Reading a loop surface on serine acetyltransferase: mutations in a nanobody, one mutant at a time

One exposed lysine gives this site its character. It sits in a loop of the target between a glutamate and a cysteine, with its positive charge facing solvent, while oily isoleucines lie close by. A binder here has to satisfy charge and grease within a few steps of each other.

The target is a bacterial serine acetyltransferase, an enzyme on the route to cysteine; the sequence shown may be only one domain. The binder is a nanobody, a single antibody domain that makes contact mostly through three loops, CDR1, CDR2 and CDR3. Every structure here is modelled and every effect on binding is a computed estimate; nothing has been measured at the bench.

Target sequence: MSTNLGFTIPRHVFGPGLSIAHWGSIVVHPDVRVGKNCRIHSAVNIGVFNEKCPIIGDNVYIAPGAKLFGGIIIGNNVTIGANAVVNKDVPSNVTVGGIPAKIISENNSSGLIVKGYERACRK
Starting binder sequence: EVQLVESGGGLVQAGGSLRLSCVASGITDNSYAMAWYRQPPGNERDWVATIKDEMTLYADSVKGRFTVSRDNAKNTLYLQMNSLEPEDTATYYCWDQRYSIWGQGTLVTVSS

This is the structural model for those sequences.
């Protein structure tokens, strides 16, 4: 587990192309799995609940302050809004927000992740 | 004591197909995820596919070509790989959420 630069991101959690938009408190449980090209902001927690951890797909944007926990699957190309609390599965290609998080649009994460991804994210 | 044993890897020509298996020595439960990862030579381990309950999720690079499935009666996870490309060359690993364990891997080599 690495604790450099004020965050805890264990090895083998994130796939290639991780983008950390701002350095800050980011805590991710070692059993979490995240796909490619995730973009993550400060004050995000991704943790265990009932002995299960989130599994997150490719190209997911995680806005500041979001809390993801429990045995949930977050699909590809999802946008997670600021301060959202995500405790249920999220299908691909949507935006979720709120406490508890709900689908608030069918917009995907294109334009919010690192360049080079946009061609793959089109509906 | 629970172990995951992958099999089914080998050498295949581009455009070909392979089916990988991962047998768990312990009882599997659909409410826990199982997943396939791959590590191309000289690169980091990349996520490929996940299955939990009835939900399947695929990396964009394999969607439409790979299919993950499981048979809980046999404690086995499968990965059907079709239309293989040289970029699919990697050691493929099975991962089980319930036990937080990895298999030893099975090598897939796709020749052009």
């Amino acid at each position: 587990m690495s604790t450099n630069l004020g965050f805890t991101i264990p090895r083998h959690v994130f796939g290639p192309g991780l983008s950390i938009a701002h350095w800050g408190s980011i805590v991710v449980h070692p059993d979490v799995r995240v796909g490619k090209n995730c973009r993550i902001h400060s004050a995000v927690n991704i943790g265990v609940f009932n002995e299960k951890c989130p599994i997150i797909g490719d190209n997911v944007y995680i806005a500041p302050g979001a809390k993801l926990f429990g045995g949930i699957i977050i699909g590809n190309n999802v946008t997670i809004g600021a301060n959202a609390v995500v405790n249920k599965d999220v299908p691909s290609n949507v935006t979720v927000g709120g406490i508890p998080a709900k689908i608030i649009s069918e917009n995907n994460s294109s334009g919010l992740i690192v360049k080079g991804y946009e061609r793959a994210c089109r509906k | 004591e629970v172990q995951l044993v992958e099999s089914g890897g080998g050498l295949v020509q581009a455009g070909g197909s392979l089916r990988l298996s991962c047998v768990a020595s312990g009882i599997t439960d659909n409410s826990y995820a199982m997943a396939w990862y791959r590590q191309p030579p000289g690169n980091e381990r990349d996520w490929v596919a996940t299955i939990k309950d009835e939900m399947t999720l695929y990396a964009d690079s394999v969607k439409g070509r790979f299919t993950v499935s499981r048979d809980n009666a046999k404690n086995t996870l499968y990965l059907q790989m079709n239309s293989l490309e040289p970029e699919d060359t990697a050691t493929y690993y099975c991962w089980d959420q319930r036990y937080s364990i990895w298999g030893q891997g099975t090598l897939v080599t796709v020749s052009s």

Residues are counted straight along each chain, not by an antibody numbering scheme. The lysine above is the target's Lys52, and the binder happens to have a Lys52 too, so watch whose residue is meant. Each mutant is built on the running best, which at first is the starting design. Try to guess each answer before reading on.

Problem: What's the likely effect of S31M/A59L, one mutation in CDR1 and one in CDR2?

Solution: Likely a loss in binding, by prediction, so the running best stays as it is. In the running best, the binder's Ser31 hydrogen-bonds to the target's Lys52, and Ala59 lightly touches Asp58. The mutant can't be placed on the target with confidence, so its new contacts are unknown. Methionine can't replace serine's polar hydrogen bond, which may be part of the trouble, but the two mutations aren't separated.

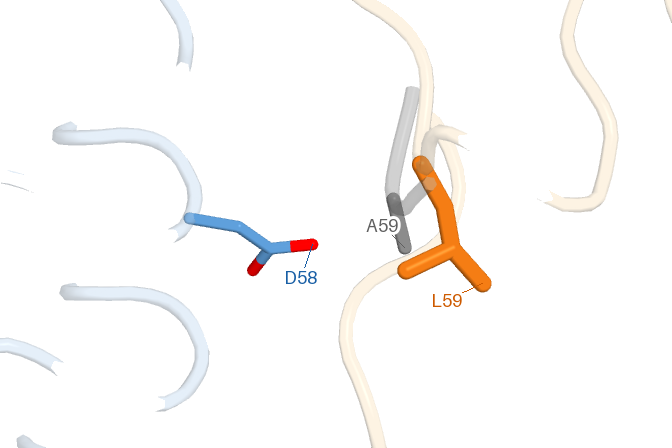
Close-up of A59L near the target's Asp58, with the old side chain in gray, the new one in orange and the target in blue. Dashes in these pictures mark polar contacts in a single prediction; a bond that most other predictions lack is treated as absent in the text.

Problem: Does Q97S/R98Y, a pair in CDR3, weaken or strengthen binding to the target?

Solution: It weakens it, according to the model, and neither mutation is kept. Gln97 uses its side chain to hydrogen-bond to the backbone of the target's Cys53, while Arg98 has no lasting contact. The mutant has no reliable placement. Serine is polar but shorter than glutamine, so it perhaps can't reach as far; what Tyr98 contributes is unclear.

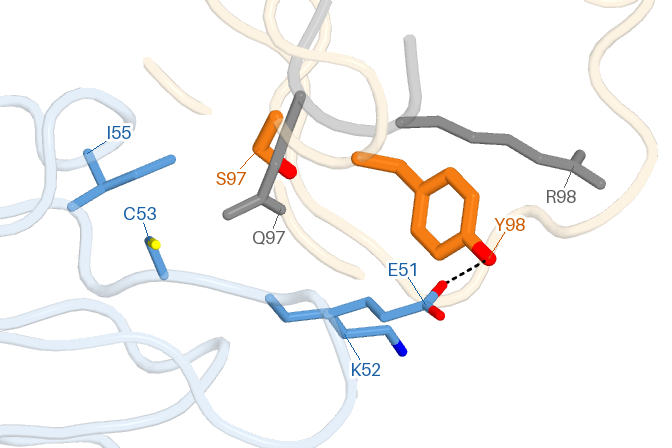
Close-up of Q97S and R98Y beside the target's Glu51, Lys52, Cys53 and Ile55.

Problem: When you have a moment, I would like to know how the K52V variant, changed in the middle of CDR2, compares with the running best in its predicted affinity for the target.

Solution: It falls far short of the running best in the prediction, and is dropped. The binder's Lys52 reaches the backbone of the target's Gly71 with a side-chain hydrogen bond and packs on Gly71 and Ile73. No trustworthy pose emerges for the mutant. With only one mutation, the loss belongs to this position: valine is short and has no polar group to make that hydrogen bond.

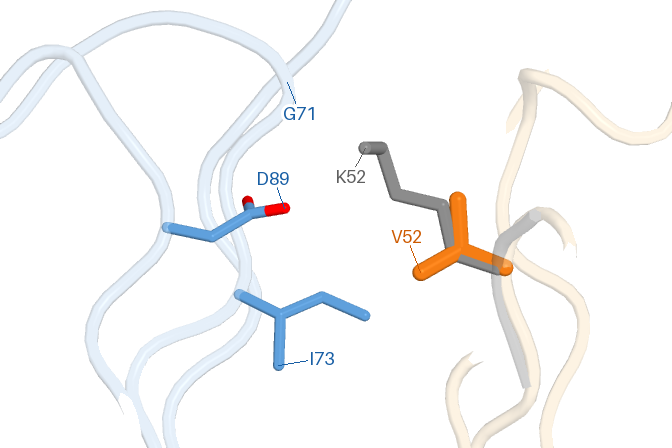
Close-up of K52V, laid onto the earlier design's pose, with the target's Gly71, Ile73 and Asp89.

Problem: I'm deciding whether to order the Y32G variant of this binder, a CDR1 mutation. Is it expected to bind the target better or worse than the running best?

Solution: Better; binding is predicted to improve, and Y32G is carried forward. Tyr32 packs on the target's Lys52, and Gly32 makes no steady contact at all. Elsewhere, Thr50 now packs on Ile73, the binder's Lys52 on Asp89 and Gln97 on Ile55, while Ser31 loses its hydrogen bond to the target's Lys52 and Met55 its packing on Asp89. Perhaps removing the bulky ring lets neighboring residues settle closer.

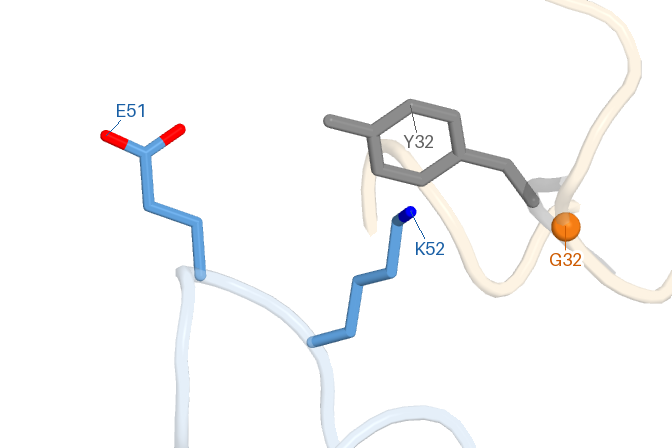
Close-up of Y32G beside the target's Glu51 and Lys52.

Problem: What's the likely effect of K52Y/S100L, which pairs a CDR2 mutation with one in CDR3?

Solution: Likely a large loss in binding, on the model's estimate; the running best stands. The binder's Lys52 now forms a salt bridge with the target's Asp89, as well as its hydrogen bond to the Gly71 backbone and packing on Ile73. Ser100 hydrogen-bonds to Asp31 and packs on it. The mutant's pose is too uncertain to read. Tyrosine carries no positive charge for Asp89 and leucine can't hydrogen-bond to Asp31, so either mutation could hurt.

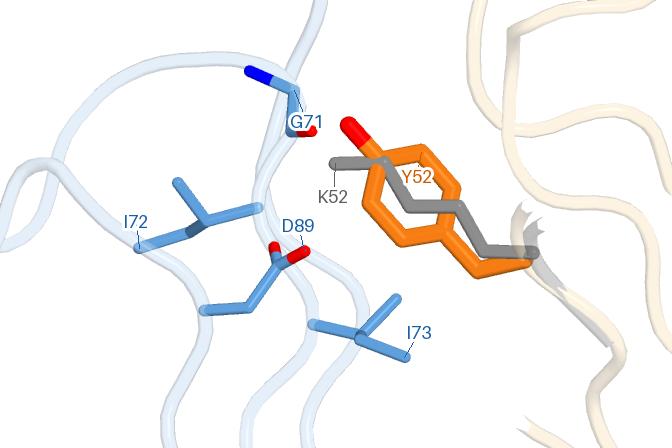
Close-up of K52Y, laid onto the earlier design's pose, with the target's Gly71, Ile72, Ile73 and Asp89.

Problem: Does A33S/Y58F, in CDR1 and CDR2, weaken or strengthen binding to the target?

Solution: It weakens it greatly, in the prediction, and the running best is unchanged. Ala33 packs on the target's Ile73, and Tyr58 hydrogen-bonds to Asn76 through its own backbone. The mutant gives no dependable view of either residue. Serine is more polar than alanine and so perhaps less at home against isoleucine, but the share due to Y58F can't be told.

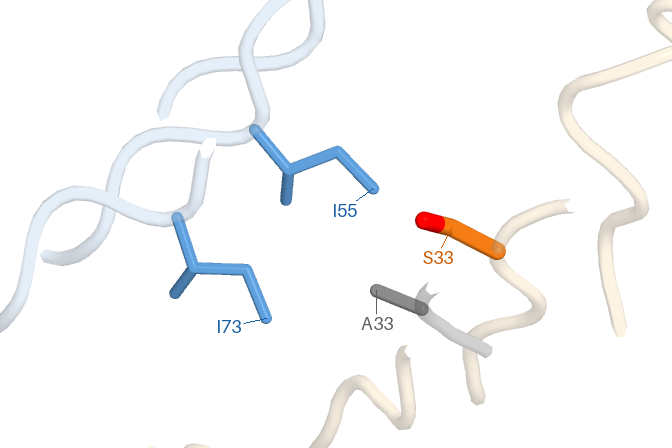
Close-up of A33S near the target's Ile55 and Ile73.

Problem: When you have a moment, I would like to know how the S31T/Y58P/R98Q variant, with one mutation in each CDR, compares with the running best in its modelled affinity for the target.

Solution: It outperforms the running best, by prediction, and all three mutations are carried forward. Thr31 hydrogen-bonds to the target's Lys52, which Ser31 only grazes. Pro58 keeps the backbone hydrogen bond to Asn76. Gln98 packs on Lys52, where Arg98 has only slight contact with Glu51 and Lys52. Nearby, Glu44 packs on Pro16, Asp60 hydrogen-bonds to Asn77 and Gln97 packs on Lys52. Replacing arginine with neutral glutamine removes a like charge beside that lysine, which may help, though the three mutations share the credit.

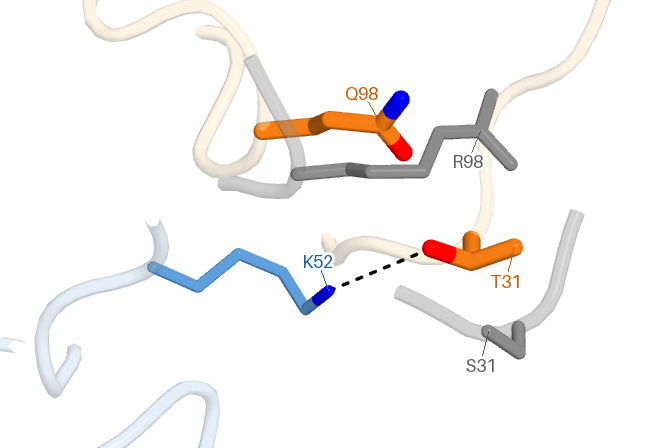
Close-up of S31T and R98Q around the target's Lys52.

Problem: I'm deciding whether to order the A59H variant of this binder, changed at the end of CDR2. Is it expected to bind the target better or worse than the running best?

Solution: Much worse; binding is predicted to drop sharply, and the mutation is discarded. Ala59 makes only light contact with the target's Asp58 and Asn76, and the mutant has no well-defined pose. Since nothing else changes, the loss traces to this position. Histidine is much larger than alanine, and there may be no room for it.

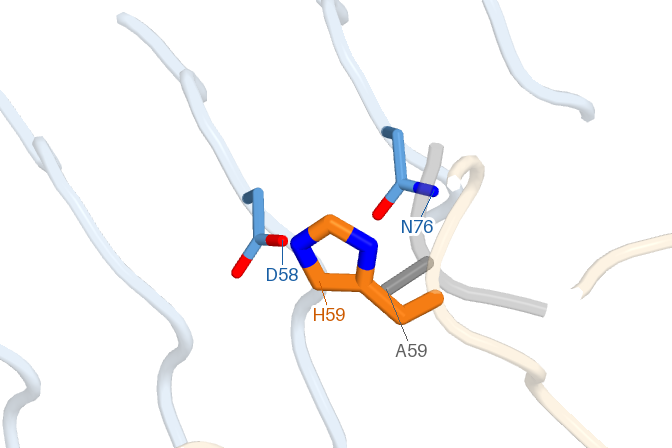
Close-up of A59H beside the target's Asp58 and Asn76.

Problem: What's the likely effect of G32D/K52N, in CDR1 and CDR2?

Solution: Likely a large loss in binding, as computed, so the running best remains. Gly32 just grazes the target's Lys52. The binder's Lys52 hydrogen-bonds to the Gly71 backbone, packs on Ile73 and Asp89, and forms a salt bridge with Asp89. The mutant's arrangement can't be modelled reliably. Asparagine is shorter than lysine and uncharged, so losing the salt bridge is a likely cost; the effect of Asp32 can't be separated.

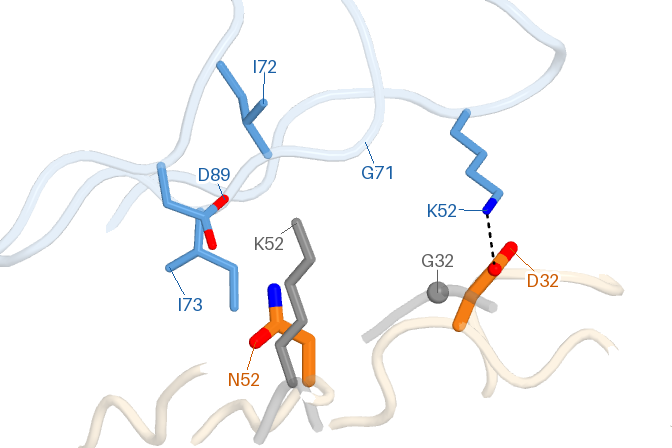
Close-up of G32D and K52N with the target's Lys52, Gly71, Ile72, Ile73 and Asp89.

Problem: Does T31E/W95M, in CDR1 and CDR3, weaken or strengthen binding to the target?

Solution: It weakens it greatly, the model predicts, and neither mutation is kept. Glu31 does gain a salt bridge with the target's Lys52 in place of threonine's hydrogen bond, and Asp60 gains a hydrogen bond to Asn76 and packs on it. But Trp95 packs on Asp31, Arg33 and Ile55, and Met95 only brushes Arg33. Glu44 also lets go of Pro16. The loss of the broad aromatic surface plausibly outweighs the new charge pair.

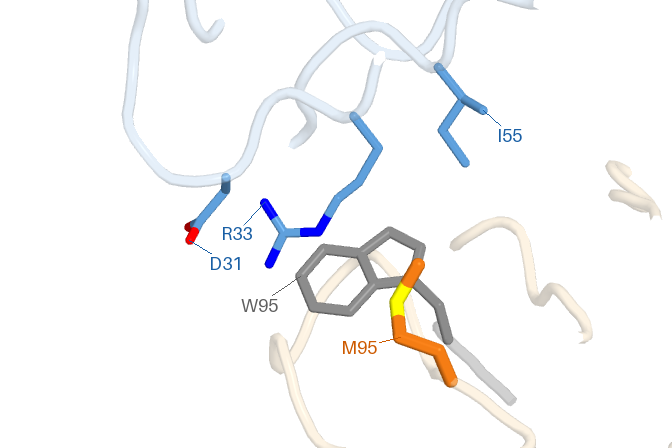
Close-up of W95M with the target's Asp31, Arg33 and Ile55.

Problem: When you have a moment, I would like to know how the G32S/A59Q variant, in CDR1 and CDR2, compares with the running best in its predicted affinity for the target.

Solution: It falls short of the running best in the prediction, and the running best holds. Ser32 touches the target's Lys52 as lightly as Gly32 does. Gln59 gains a hydrogen bond to Lys36, Asp29 a salt bridge with the target's Lys52, and Asp60 a hydrogen bond to Asn76. In exchange, Ala33 loses its packing on Ile73, Glu44 on Pro16 and Trp95 on Asp31. One reading is that the new polar contacts don't repay the lost packing.

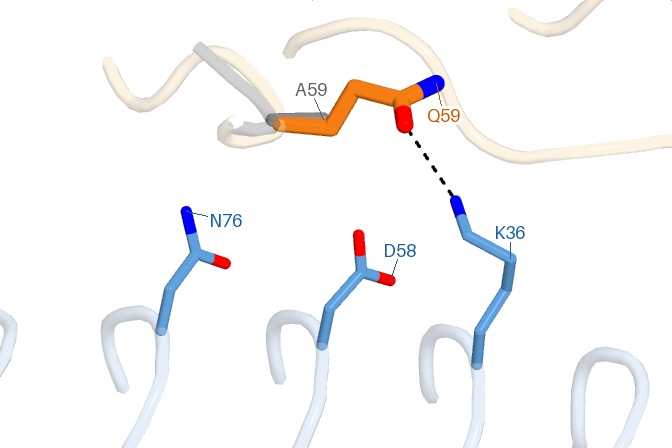
Close-up of A59Q with the target's Lys36, Asp58 and Asn76.

Problem: I'm deciding whether to order the L57Y/S100K variant of this binder, changed in CDR2 and CDR3. Is it expected to bind the target better or worse than the running best?

Solution: Better; binding is predicted to improve, and both mutations are carried forward. Leu57 packs on the target's Gly75, whereas Tyr57 packs on Ile73. Lys100 gives up serine's hydrogen bond to Asp31 but still packs there, and its side chain hydrogen-bonds to the backbone of Glu51. Some packing goes: Glu44 on Pro16, Met55 on Ile73 and Trp95 on Asp31. A positive lysine beside negative Asp31 is a sensible match, but the gain can't be divided between the two mutations.

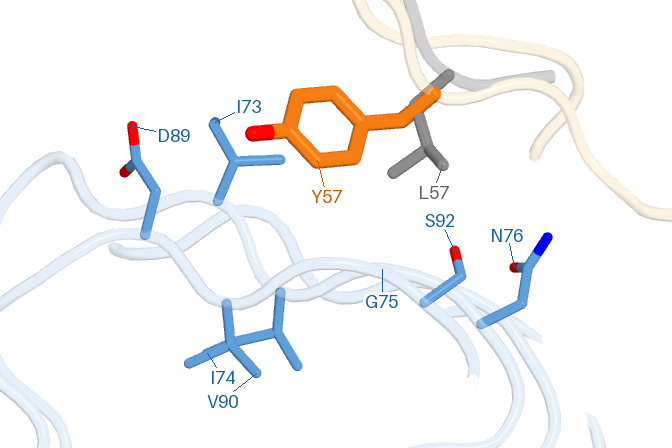
Close-up of L57Y with the target's Ile73, Ile74, Gly75, Asn76, Asp89, Val90 and Ser92.

Problem: What's the likely effect of A35L/Y57K, in CDR1 and CDR2?

Solution: Likely a large loss in binding, in the model's judgment, and the running best is kept. Ala35 lightly touches the target's Ile55, and Tyr57 packs on Ile73. The mutant's pose is not dependable enough to show what replaces them. A charged lysine is a poorer partner for isoleucine than an aromatic ring, though the larger Leu35 may matter as well.

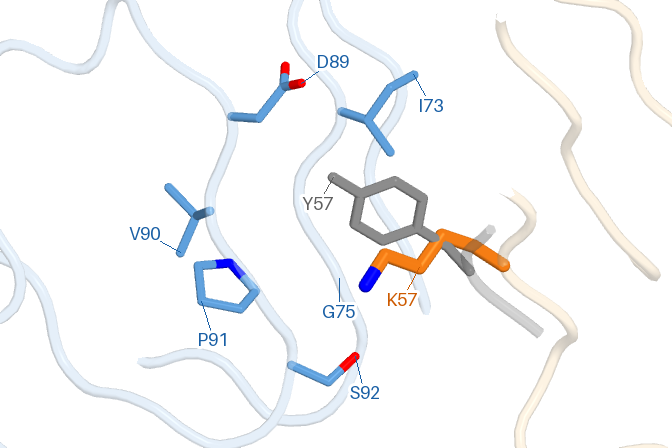
Close-up of Y57K with the target's Ile73, Gly75, Asp89, Val90, Pro91 and Ser92.

Problem: Does T50K, at the start of CDR2, weaken or strengthen binding to the target?

Solution: It weakens it greatly, by prediction, and is set aside. Thr50 packs on the target's Ile55 and Ile73, and the mutant has no settled position. This is a single mutation, so the loss is its own: a long, charged side chain probably sits badly between two oily residues.

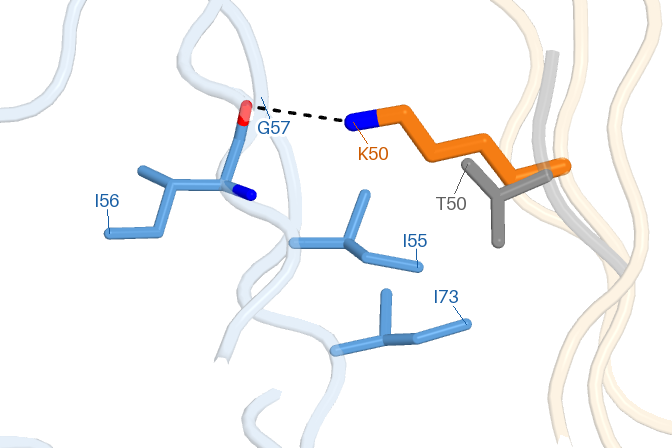
Close-up of T50K with the target's Ile55, Ile56, Gly57 and Ile73.

Problem: When you have a moment, I would like to know how the A33V/Y57A/Q97A variant, with one mutation in each CDR, compares with the running best in its expected affinity for the target.

Solution: It is predicted to fall far short of the running best, which stays in place. Ala33 and Tyr57 both pack on the target's Ile73. Gln97 packs on Lys52, Ile55 and Gly71, and its side chain hydrogen-bonds to the backbones of Cys53 and Gly71. No clear pose survives in the mutant. Alanine can't make glutamine's side-chain hydrogen bonds, a likely cost, but three mutations are tangled together.

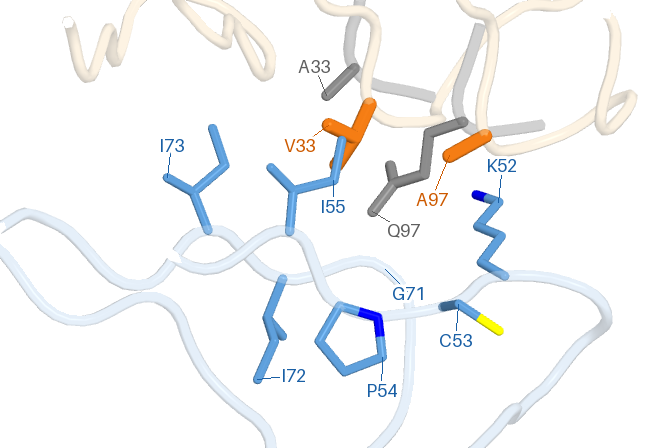
Close-up of A33V and Q97A with the target's Lys52, Cys53, Pro54, Ile55, Gly71, Ile72 and Ile73.

Problem: I'm deciding whether to order the Y57F/A59P variant of this binder, with both mutations in CDR2. Is it expected to bind the target better or worse than the running best?

Solution: Much worse; binding is predicted to drop sharply, and the running best stands. Phe57 keeps the packing on the target's Ile73 and adds Asp89, and Asp46 gains packing on Lys36. Pro59, however, makes no steady contact, and neighboring Pro58 loses its backbone hydrogen bond to Asn76. That lost bond may contribute, but the contacts don't fully explain so large a drop.

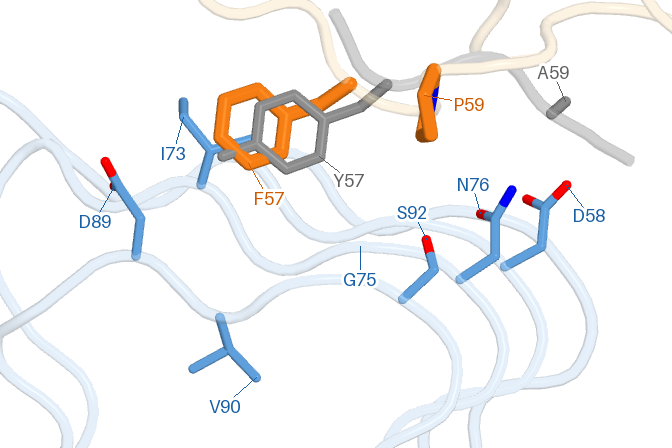
Close-up of Y57F and A59P with the target's Asp58, Ile73, Gly75, Asn76, Asp89, Val90 and Ser92.

Problem: What's the likely effect of T31Y/W95Y/K100H, one mutation in CDR1 and two in CDR3?

Solution: Likely a loss in binding, as modelled, so none of the three is kept. Tyr95 still packs on the target's Arg33 and Ile55, and His100 keeps both the packing on Asp31 and the hydrogen bond to the Glu51 backbone. Tyr31, though, merely grazes Lys52 where Thr31 hydrogen-bonds to it. Thr50 also loses its packing on Ile55, and Gln98 its packing on Lys52. The weaker hold on Lys52 is a plausible cause.

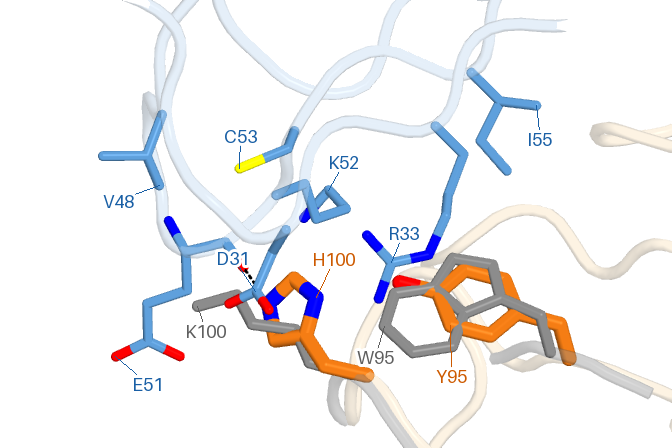
Close-up of W95Y and K100H with the target's Asp31, Arg33, Val48, Glu51, Lys52, Cys53 and Ile55.

Problem: Does Y57S/A59S, a CDR2 pair, weaken or strengthen binding to the target?

Solution: It weakens it, the prediction says, and the running best is unchanged. Tyr57 packs on the target's Ile73, but Ser57 only skims Gly75, Asn76 and Ser92. Ser59 touches Asp58 and Asn76 as lightly as Ala59 does. Met55 gains packing on Ile73 and Pro91, Ala33 loses Ile73, and Gln97 trades a hydrogen bond to the Gly71 backbone for one to Ile72's. Small, polar Ser57 probably can't replace the ring's packing.

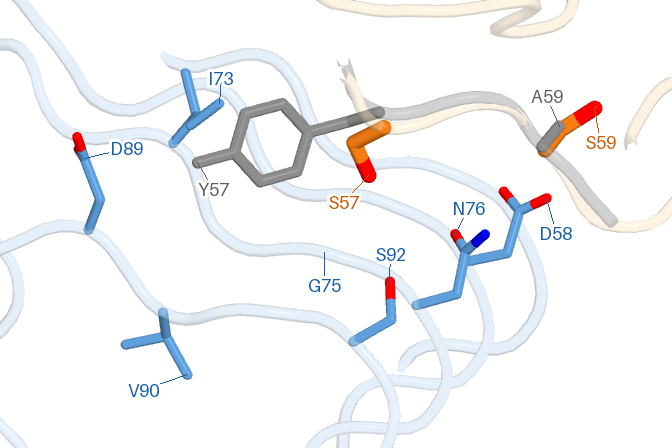
Close-up of Y57S and A59S with the target's Asp58, Ile73, Gly75, Asn76, Asp89, Val90 and Ser92.

Problem: When you have a moment, I would like to know how the T31S variant, a CDR1 mutation, compares with the running best in its computed affinity for the target.

Solution: It matches the running best closely, by prediction, and the running best keeps Thr31. Ser31 only grazes the target's Lys52, losing threonine's hydrogen bond, but Gln98 gains a hydrogen bond to that same lysine and Glu44 packs on Pro16. These gains may offset the loss.

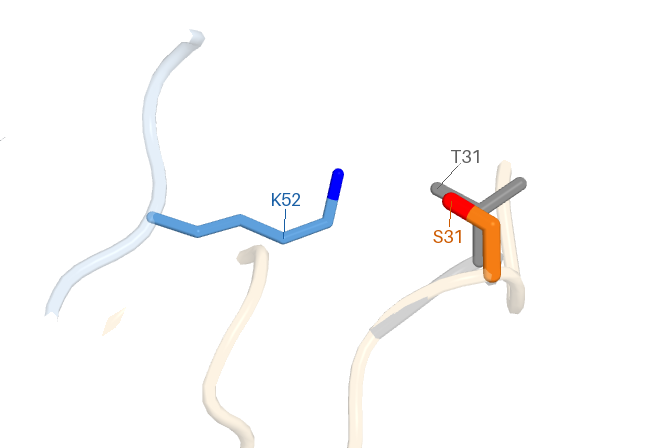
Close-up of T31S at the target's Lys52.

The overall best is therefore the L57Y/S100K mutant, which also carries Y32G, S31T, Y58P and R98Q. It is predicted to bind far better than the starting design, with a confident modelled interface.

Final binder sequence: EVQLVESGGGLVQAGGSLRLSCVASGITDNTGAMAWYRQPPGNERDWVATIKDEMTYPADSVKGRFTVSRDNAKNTLYLQMNSLEPEDTATYYCWDQQYKIWGQGTLVTVSS

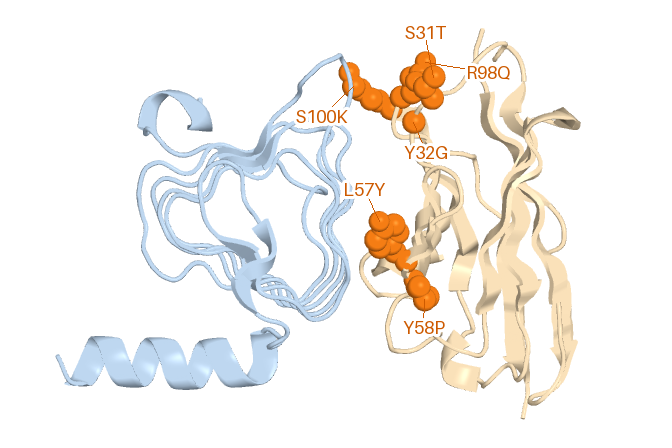
The whole final complex, with the target in pale blue, the binder in pale orange and the side chains that differ from the start as orange spheres.

What does this target want from a binder? The predictions favor, most clearly, a lysine at binder position 52: it bonds to the Gly71 backbone and pairs with Asp89, and every replacement tried comes out far worse, once on its own. They also favor a small, uncharged residue at 50, against Ile55 and Ile73, and alanine at 59, where histidine alone is very costly and no substitute tried helps.

Around the target's Lys52, the predictions favor glycine over tyrosine at 32 and a small hydroxyl residue at 31, where threonine and serine come out even. Glutamine at 98 belongs to an improved combination, so its own share is unknown.

Other lessons rest on mutations made together, so hold them more loosely. Tryptophan at 95 packs on Arg33 and Ile55, glutamine at 97 bonds to the Cys53 and Gly71 backbones, and alanine at 33 packs on Ile73; mutants that change them are all predicted to be worse. Tyrosine at 57 and lysine at 100 arrive together in a better design, and proline at 58 keeps its backbone bond to Asn76. What the predictions advise against is losing the charge at 52, putting a charge at 50, or adding bulk at 59. A new salt bridge or hydrogen bond is no guarantee either: some mutants gain one and are still predicted to bind less well.